# Fitting a minibinder to the Lon proteolytic domain

The surface covered here combines exposed loops, strand residues and a helix bearing both acidic and nonpolar side chains. It belongs to the proteolytic domain of Lon protease 2 from Hydrogenovibrio crunogenus. A 72-residue minibinder meets it with helices 2 and 3 and a C-terminal tail.

Target: NQQMGTVTGLAWTSMGGATLTIEASRVHTLNRGFKLSGQLGDVMQESASIAYSYIASNLDKYKADPEFFDKAFVHLHVPDGATPKDGPSAGVTMATALLSLARNEAIKKPLAMTGELSLTGQVLPVGGIREKVIAARRVGIKELILPDENRKDYDELPDYLKEGMTLHFAKHFDDVAKLTFHI

Starting binder: SNGEAKREIEEILKEMRELAKDDKNLQYYVKFLERVFESLKTEEEREKKLQMYKNALERIKKFLEGEPLTFI

Structure prediction before any mutation:
Amino acid sequence: NQQMGTVTGLAWTSMGGATLTIEASRVHTLNRGFKLSGQLGDVMQESASIAYSYIASNLDKYKADPEFFDKAFVHLHVPDGATPKDGPSAGVTMATALLSLARNEAIKKPLAMTGELSLTGQVLPVGGIREKVIAARRVGIKELILPDENRKDYDELPDYLKEGMTLHFAKHFDDVAKLTFHI
Amino acid sequence: SNGEAKREIEEILKEMRELAKDDKNLQYYVKFLERVFESLKTEEEREKKLQMYKNALERIKKFLEGEPLTFI
Repeated sequence: NQQMGTVTGLAWTSMGGATLTIEASRVHTLNRGFKLSGQLGDVMQESASIAYSYIASNLDKYKADPEFFDKAFVHLHVPDGATPKDGPSAGVTMATALLSLARNEAIKKPLAMTGELSLTGQVLPVGGIREKVIAARRVGIKELILPDENRKDYDELPDYLKEGMTLHFAKHFDDVAKLTFHI
Repeated sequence: SNGEAKREIEEILKEMRELAKDDKNLQYYVKFLERVFESLKTEEEREKKLQMYKNALERIKKFLEGEPLTFI
């Protein structure tokens, strides 16, 4: 996706994998606020709060206006709204969407990512790597950012699932920001 | 409130670990909740999160019974 504030995430279900587009938007600048939507479970809401806090406290580090969130009411939405969604593995994805919004800069290439984000910016391993790789391939996405600690899960996949893929393994959100916004 | 929320969350986490013991993907979901619990230092903080743990346990049970849920 080429829109500011949008980032492609990766999910797993009992039926396989899926891609989801996470959308961050500045609704208005009358007061600070943060709203979520998309039938998100409590765990994902907690993960979103962590991502918001991490980005808001590190805007200067990532070359965004350090006051961006002080006056912005931000809405983070996860389509599609018909299926319940939960879990922490979109933490890096939500953080990237928020940073894209705060930098007023879109990701210019088809890229998907997954990873849990800690409050200090660590990228932690997630489940569903096989399902997530298959889902990305199905929609033509060949470049992925995965947690470094999931490298073995990727390496264990059959060769045909890895053919033509470009993988980036991240330990810290700094790695993700460098890959997505060259900072 | 005198350690009750802490004990309730600990019991919920124990049940989650058992339910997820044979599902590596689900184990990562439980590990996140364990990390959140480790960050809760007071009973007040734990009381505020107790419903999240109750809801998460129910989601795991429903998922294992076949209800659709997207983990992300």

All structures and binding effects here are computed and would need testing in the laboratory. Each variant is built on and compared with the current lead, initially the starting binder. Substitutions carry forward only when a variant takes the lead. Residues belong to the binder unless marked as the target's.

## The tail and its surroundings

Problem: What does p.Phe63Arg + p.Ile72Trp do?

Solution: The pair is predicted to destabilize the complex greatly. Arg63, like phenylalanine, lies against target Trp12 and Ser14. Trp72 occupies isoleucine's pocket among target Ala11, Leu20, Met44 and Ala90 and reaches target Ile22 and Val78, but loses a backbone hydrogen bond to target Gly87. The indole may be too bulky, although the new charge at 63 could also contribute.

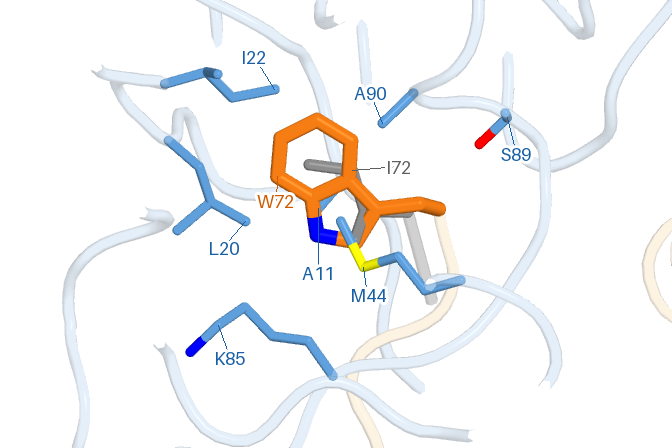
The p.Ile72Trp substitution, with the old side chain gray, the new one orange, and target residues including Ala11, Leu20 and Met44 blue. Only one of the repeated predictions is pictured each time, with dashes for its possible hydrogen bonds; the description keeps to bonds found in a majority of the models.

Problem: How does p.Ile72Leu fare?

Solution: It scores about level with the current lead. Leucine retains contact with target Ala11, Leu20 and Met44, exchanges target Ala90 for Lys85, and loses the backbone bond to target Gly87. This largely nonpolar pocket apparently accepts either isomer.

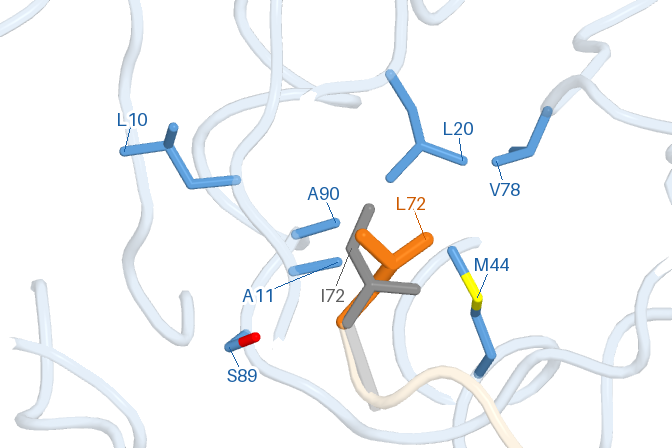
The p.Ile72Leu substitution among target Ala11, Leu20, Met44 and Ala90.

Problem: What follows from p.Asn55Ile + p.Phe63Leu + p.Thr70Ile?

Solution: The calculation strongly disfavors this variant. Ile55 cannot supply asparagine's hydrogen bond to target Asp42. Leu63 stays against target Trp12 and Ser14, while Ile70 adds target Leu20 and Thr83 to threonine's contacts. Depriving a carboxylate of its partner is a plausible cost, but no substitution is isolated.

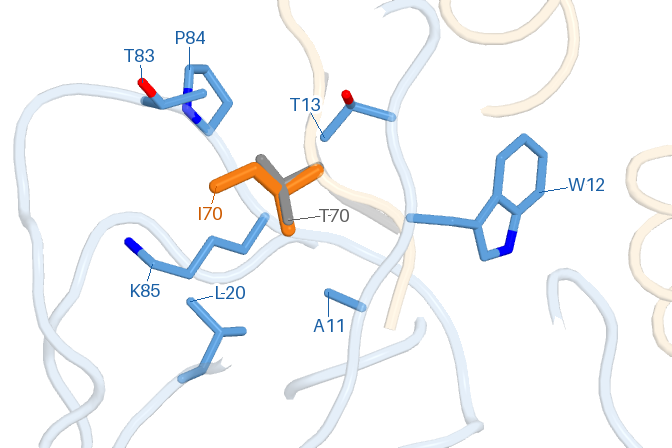
The p.Thr70Ile substitution beside target Thr13, Leu20, Thr83 and Lys85.

Problem: How does p.Asp23Asn + p.Thr70Ile + p.Ile72Leu compare?

Solution: It is predicted to stabilize the complex and becomes the current lead. Position 23 sheds a negative charge while still only grazing target Trp12. Ile70 keeps the backbone bonds to target Pro84 and Asp86 and adds contact with target Thr83, and Leu72 fills isoleucine's pocket. Since Leu72 alone is neutral, the gain probably involves Asn23, Ile70 or the combination.

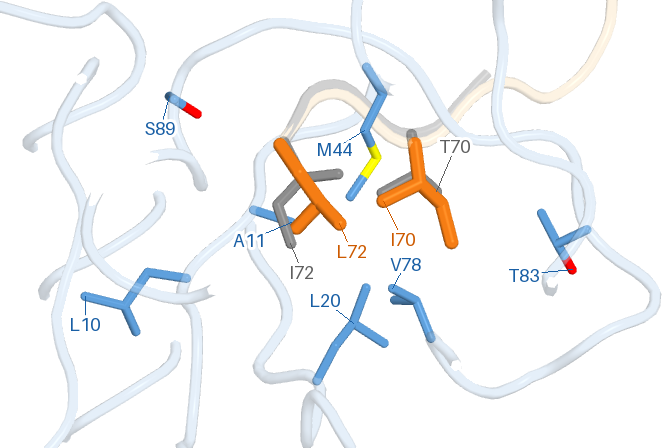
The p.Ile72Leu + p.Thr70Ile substitutions with target Ala11, Leu20, Met44 and Thr83.

## The helices, on and off the contact face

Problem: What is the effect of p.Glu4Ile + p.Met16Glu?

Solution: Predicted stability is essentially unchanged, and the lead stands. Both positions lie in helix 1 and make no lasting contact with the target before or after substitution.

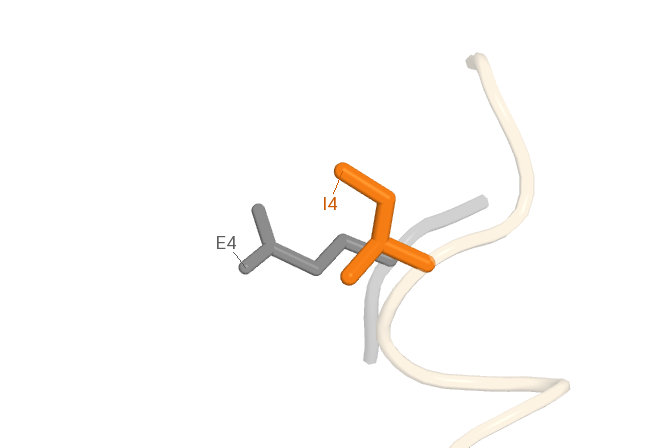
The p.Glu4Ile substitution, with no target residue near enough to draw.

Problem: What happens with p.Asn25Ala?

Solution: The variant scores below the current lead. In helix 2, Asn25 hydrogen-bonds to target Glu131 and the backbone of target Gly128. Alanine still touches target Trp12 and Gly127, but its methyl group can form neither bond, which likely explains the drop.

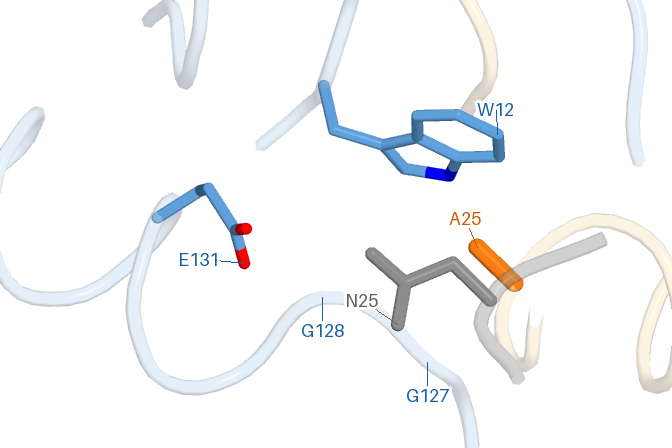
The p.Asn25Ala substitution near target Trp12, Gly127, Gly128 and Glu131.

Problem: Where does p.Arg59Asn leave the design?

Solution: The calculation has no clear preference, so arginine stays. This helix 3 position trades a salt bridge with target Asp86 for a hydrogen bond to the same residue, suggesting that the positive charge is dispensable.

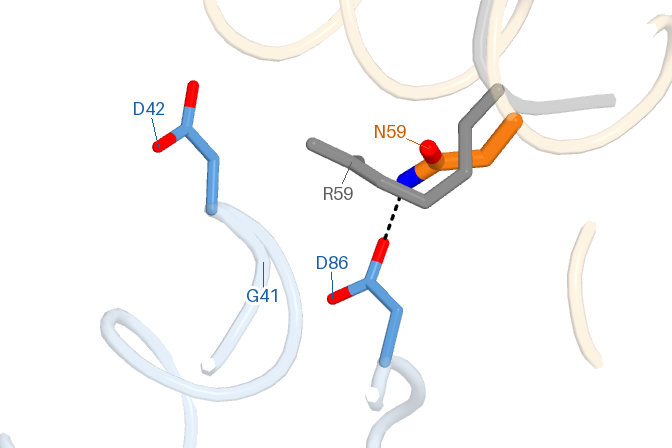
The p.Arg59Asn substitution beside target Gly41, Asp42 and Asp86.

Problem: What comes of p.Met52Leu + p.Leu69Ile?

Solution: The pair scores about the same as the lead and is not retained. Leu52 in helix 3 preserves methionine's contact with target Asp42. In the tail, Leu69 rests against target Pro84 and Lys85, whereas Ile69 only brushes the surface. Close contact there may matter little.

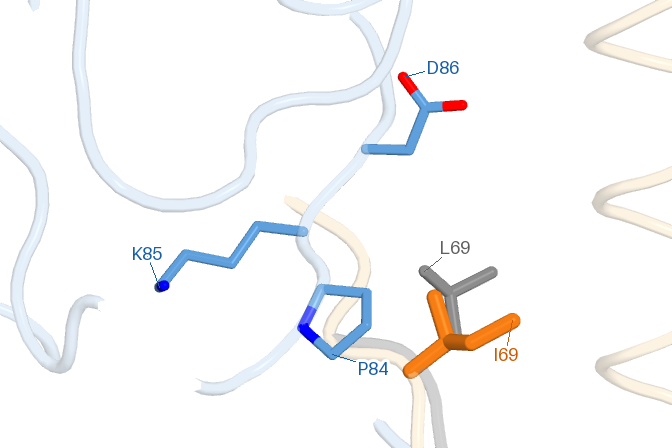
The p.Leu69Ile substitution alongside target Pro84, Lys85 and Asp86.

Problem: How does the complex respond to p.Asn25Gln + p.Phe32Ala?

Solution: A large destabilization is predicted. The longer Gln25 still bonds to target Glu131 but loses the backbone bond to target Gly128. Phe32 in helix 2 spans target Val43, Glu46, Ile50, Pro88 and Glu116, of which alanine reaches only the proline. The salt bridge from Lys49 to target Glu46 also disappears. Either substitution could contribute.

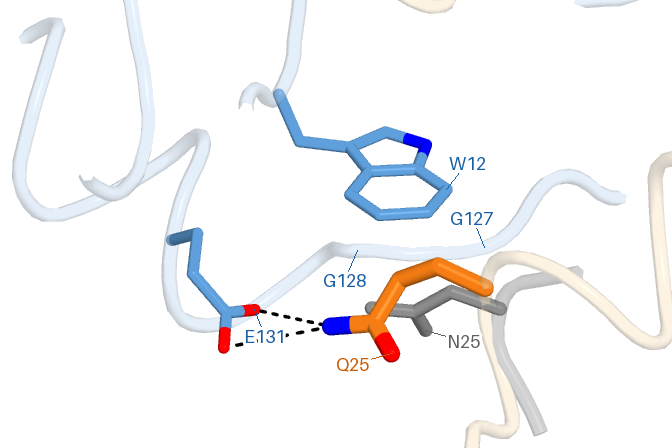
The p.Asn25Gln substitution with target Trp12, Gly127, Gly128 and Glu131.

Problem: What does p.Asn25Tyr change?

Solution: It is disfavored by the calculation. Tyrosine touches more of the target and keeps a hydrogen bond to target Glu131, yet loses the one to the backbone of target Gly128. Alanine and glutamine share that loss, suggesting that asparagine's short amide has the geometry this loop needs.

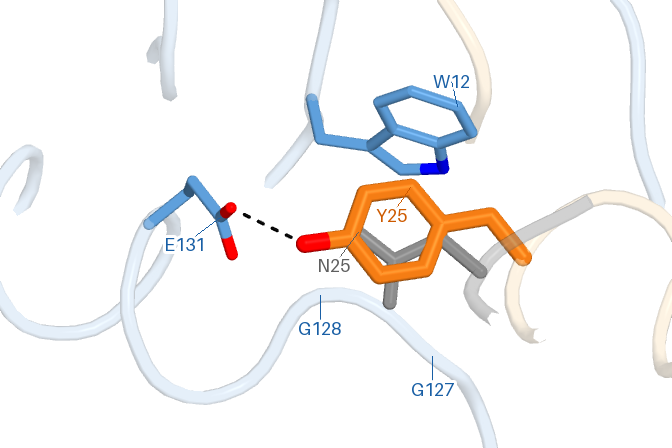
The p.Asn25Tyr substitution beside target Trp12, Gly127, Gly128 and Glu131.

## Helices and tail around the target's Asp86 loop

Problem: How does p.Tyr29Leu + p.Ile70Thr + p.Leu72Val fare?

Solution: It scores below the current lead. Leu29 in helix 2 keeps contact with target Val43 but loses tyrosine's hydrogen bond to target Asp86 and its contact with target Gly87. Thr70 gives up target Thr83, and the shorter Val72 no longer reaches target Ala11. These losses may add up, but their shares cannot be separated.

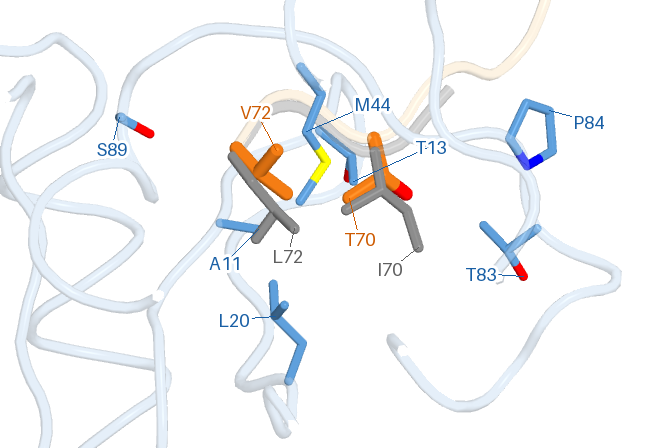
The p.Leu72Val + p.Ile70Thr substitutions among target Ala11, Leu20, Met44 and Thr83.

Problem: What results from p.Asn25Thr + p.Leu33Trp + p.Phe71Ile?

Solution: Together they are predicted to destabilize the complex severely. Thr25 loses asparagine's hydrogen bonds, while Trp33, despite its bulk, touches only target Val43, as leucine does. Ile71 preserves the backbone bond to target Trp12 but loses phenylalanine's packing against it. Position 25 is a likely contributor, given the earlier variants.

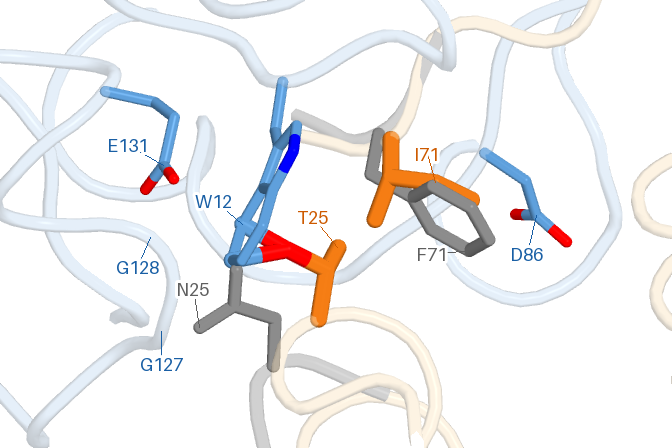
The p.Asn25Thr + p.Phe71Ile substitutions near target Trp12, Gly128 and Glu131.

Problem: What is the effect of p.Arg59Thr?

Solution: The calculation favors it, making it the current lead. Threonine gives up the salt bridge and only skims target Asp86. Elsewhere, Leu26 meets target Trp12 and Met52 meets target Glu46. A compact side chain may let the helices settle, but asparagine brings no such gain, so the contacts do not fully explain the result.

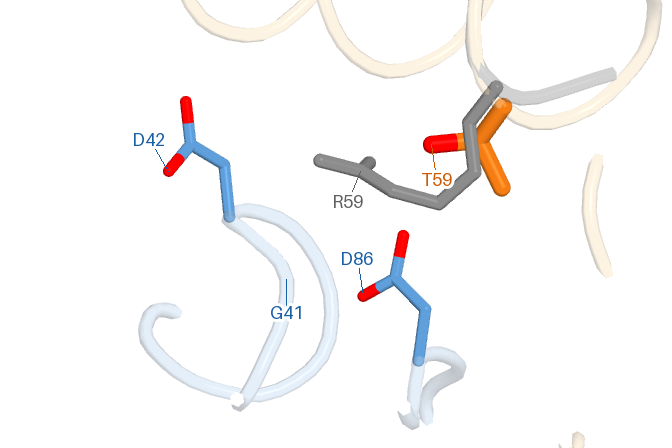
The p.Arg59Thr substitution with target Gly41, Asp42 and Asp86.

Problem: How does p.Leu33Pro + p.Leu69Ile compare?

Solution: It scores slightly above the current lead and replaces it. Pro33 loses leucine's contact with target Val43, and Ile69 again eases away from target Pro84 and Lys85. Proline usually strains a helix, and these contacts offer no explanation for the small gain.

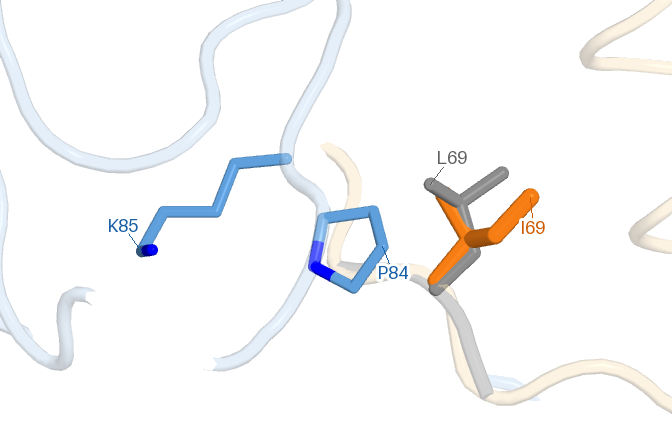
The p.Leu69Ile substitution beside target Pro84 and Lys85.

Problem: What happens with p.Leu72His?

Solution: Predicted stability hardly moves, so leucine stays. Histidine keeps contact with target Ala11, Leu20, Met44 and Ala90 and adds hydrogen bonds to target Ser89 and the backbone of target Leu10. The cost of burying a polar ring may offset them.

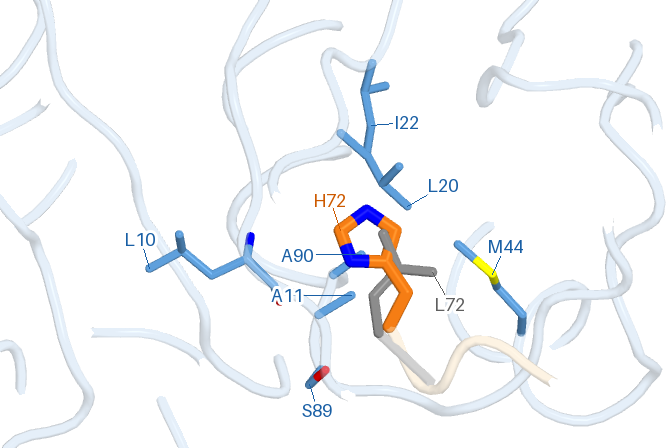
The p.Leu72His substitution among target Leu10, Ala11, Leu20, Met44 and Ser89.

## The whole interface

The best design carries p.Asp23Asn + p.Leu33Pro + p.Arg59Thr + p.Leu69Ile + p.Thr70Ile + p.Ile72Leu. It scores far above the start, and its interface is predicted with confidence.

Final binder: SNGEAKREIEEILKEMRELAKDNKNLQYYVKFPERVFESLKTEEEREKKLQMYKNALETIKKFLEGEPIIFL

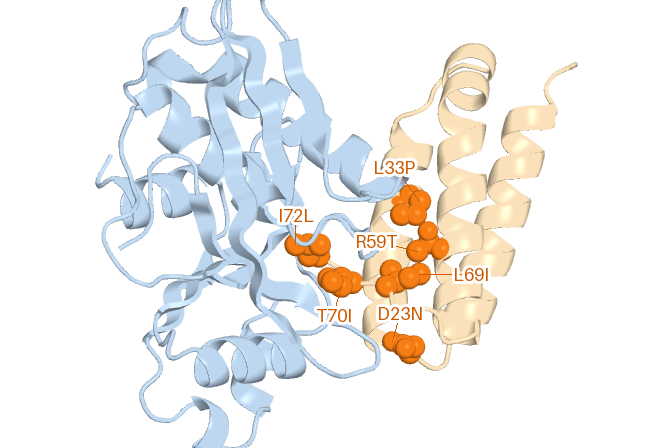
The final complex, with the target pale blue, the binder pale orange and side chains that differ from the start as orange spheres.

On helix 2, the predictions favor asparagine at 25, bonding to target Glu131 and the backbone of target Gly128. They also support keeping aromatic Tyr29 and Phe32, although both are replaced only alongside other substitutions. On helix 3, they favor threonine over arginine at 59. In the final model, Thr59 hydrogen-bonds to target Asp86, and Asn55 to target Asp42.

The favored tail uses its backbone to bond to target Trp12, Pro84 and Asp86, with nonpolar Ile70, aromatic Phe71 and a medium-sized side chain at 72. The predictions argue against replacing Asn25 and, less conclusively, against tryptophan at 72, isoleucine at 55 or removing the ring at 63. Extra contacts alone do not ensure better predicted binding.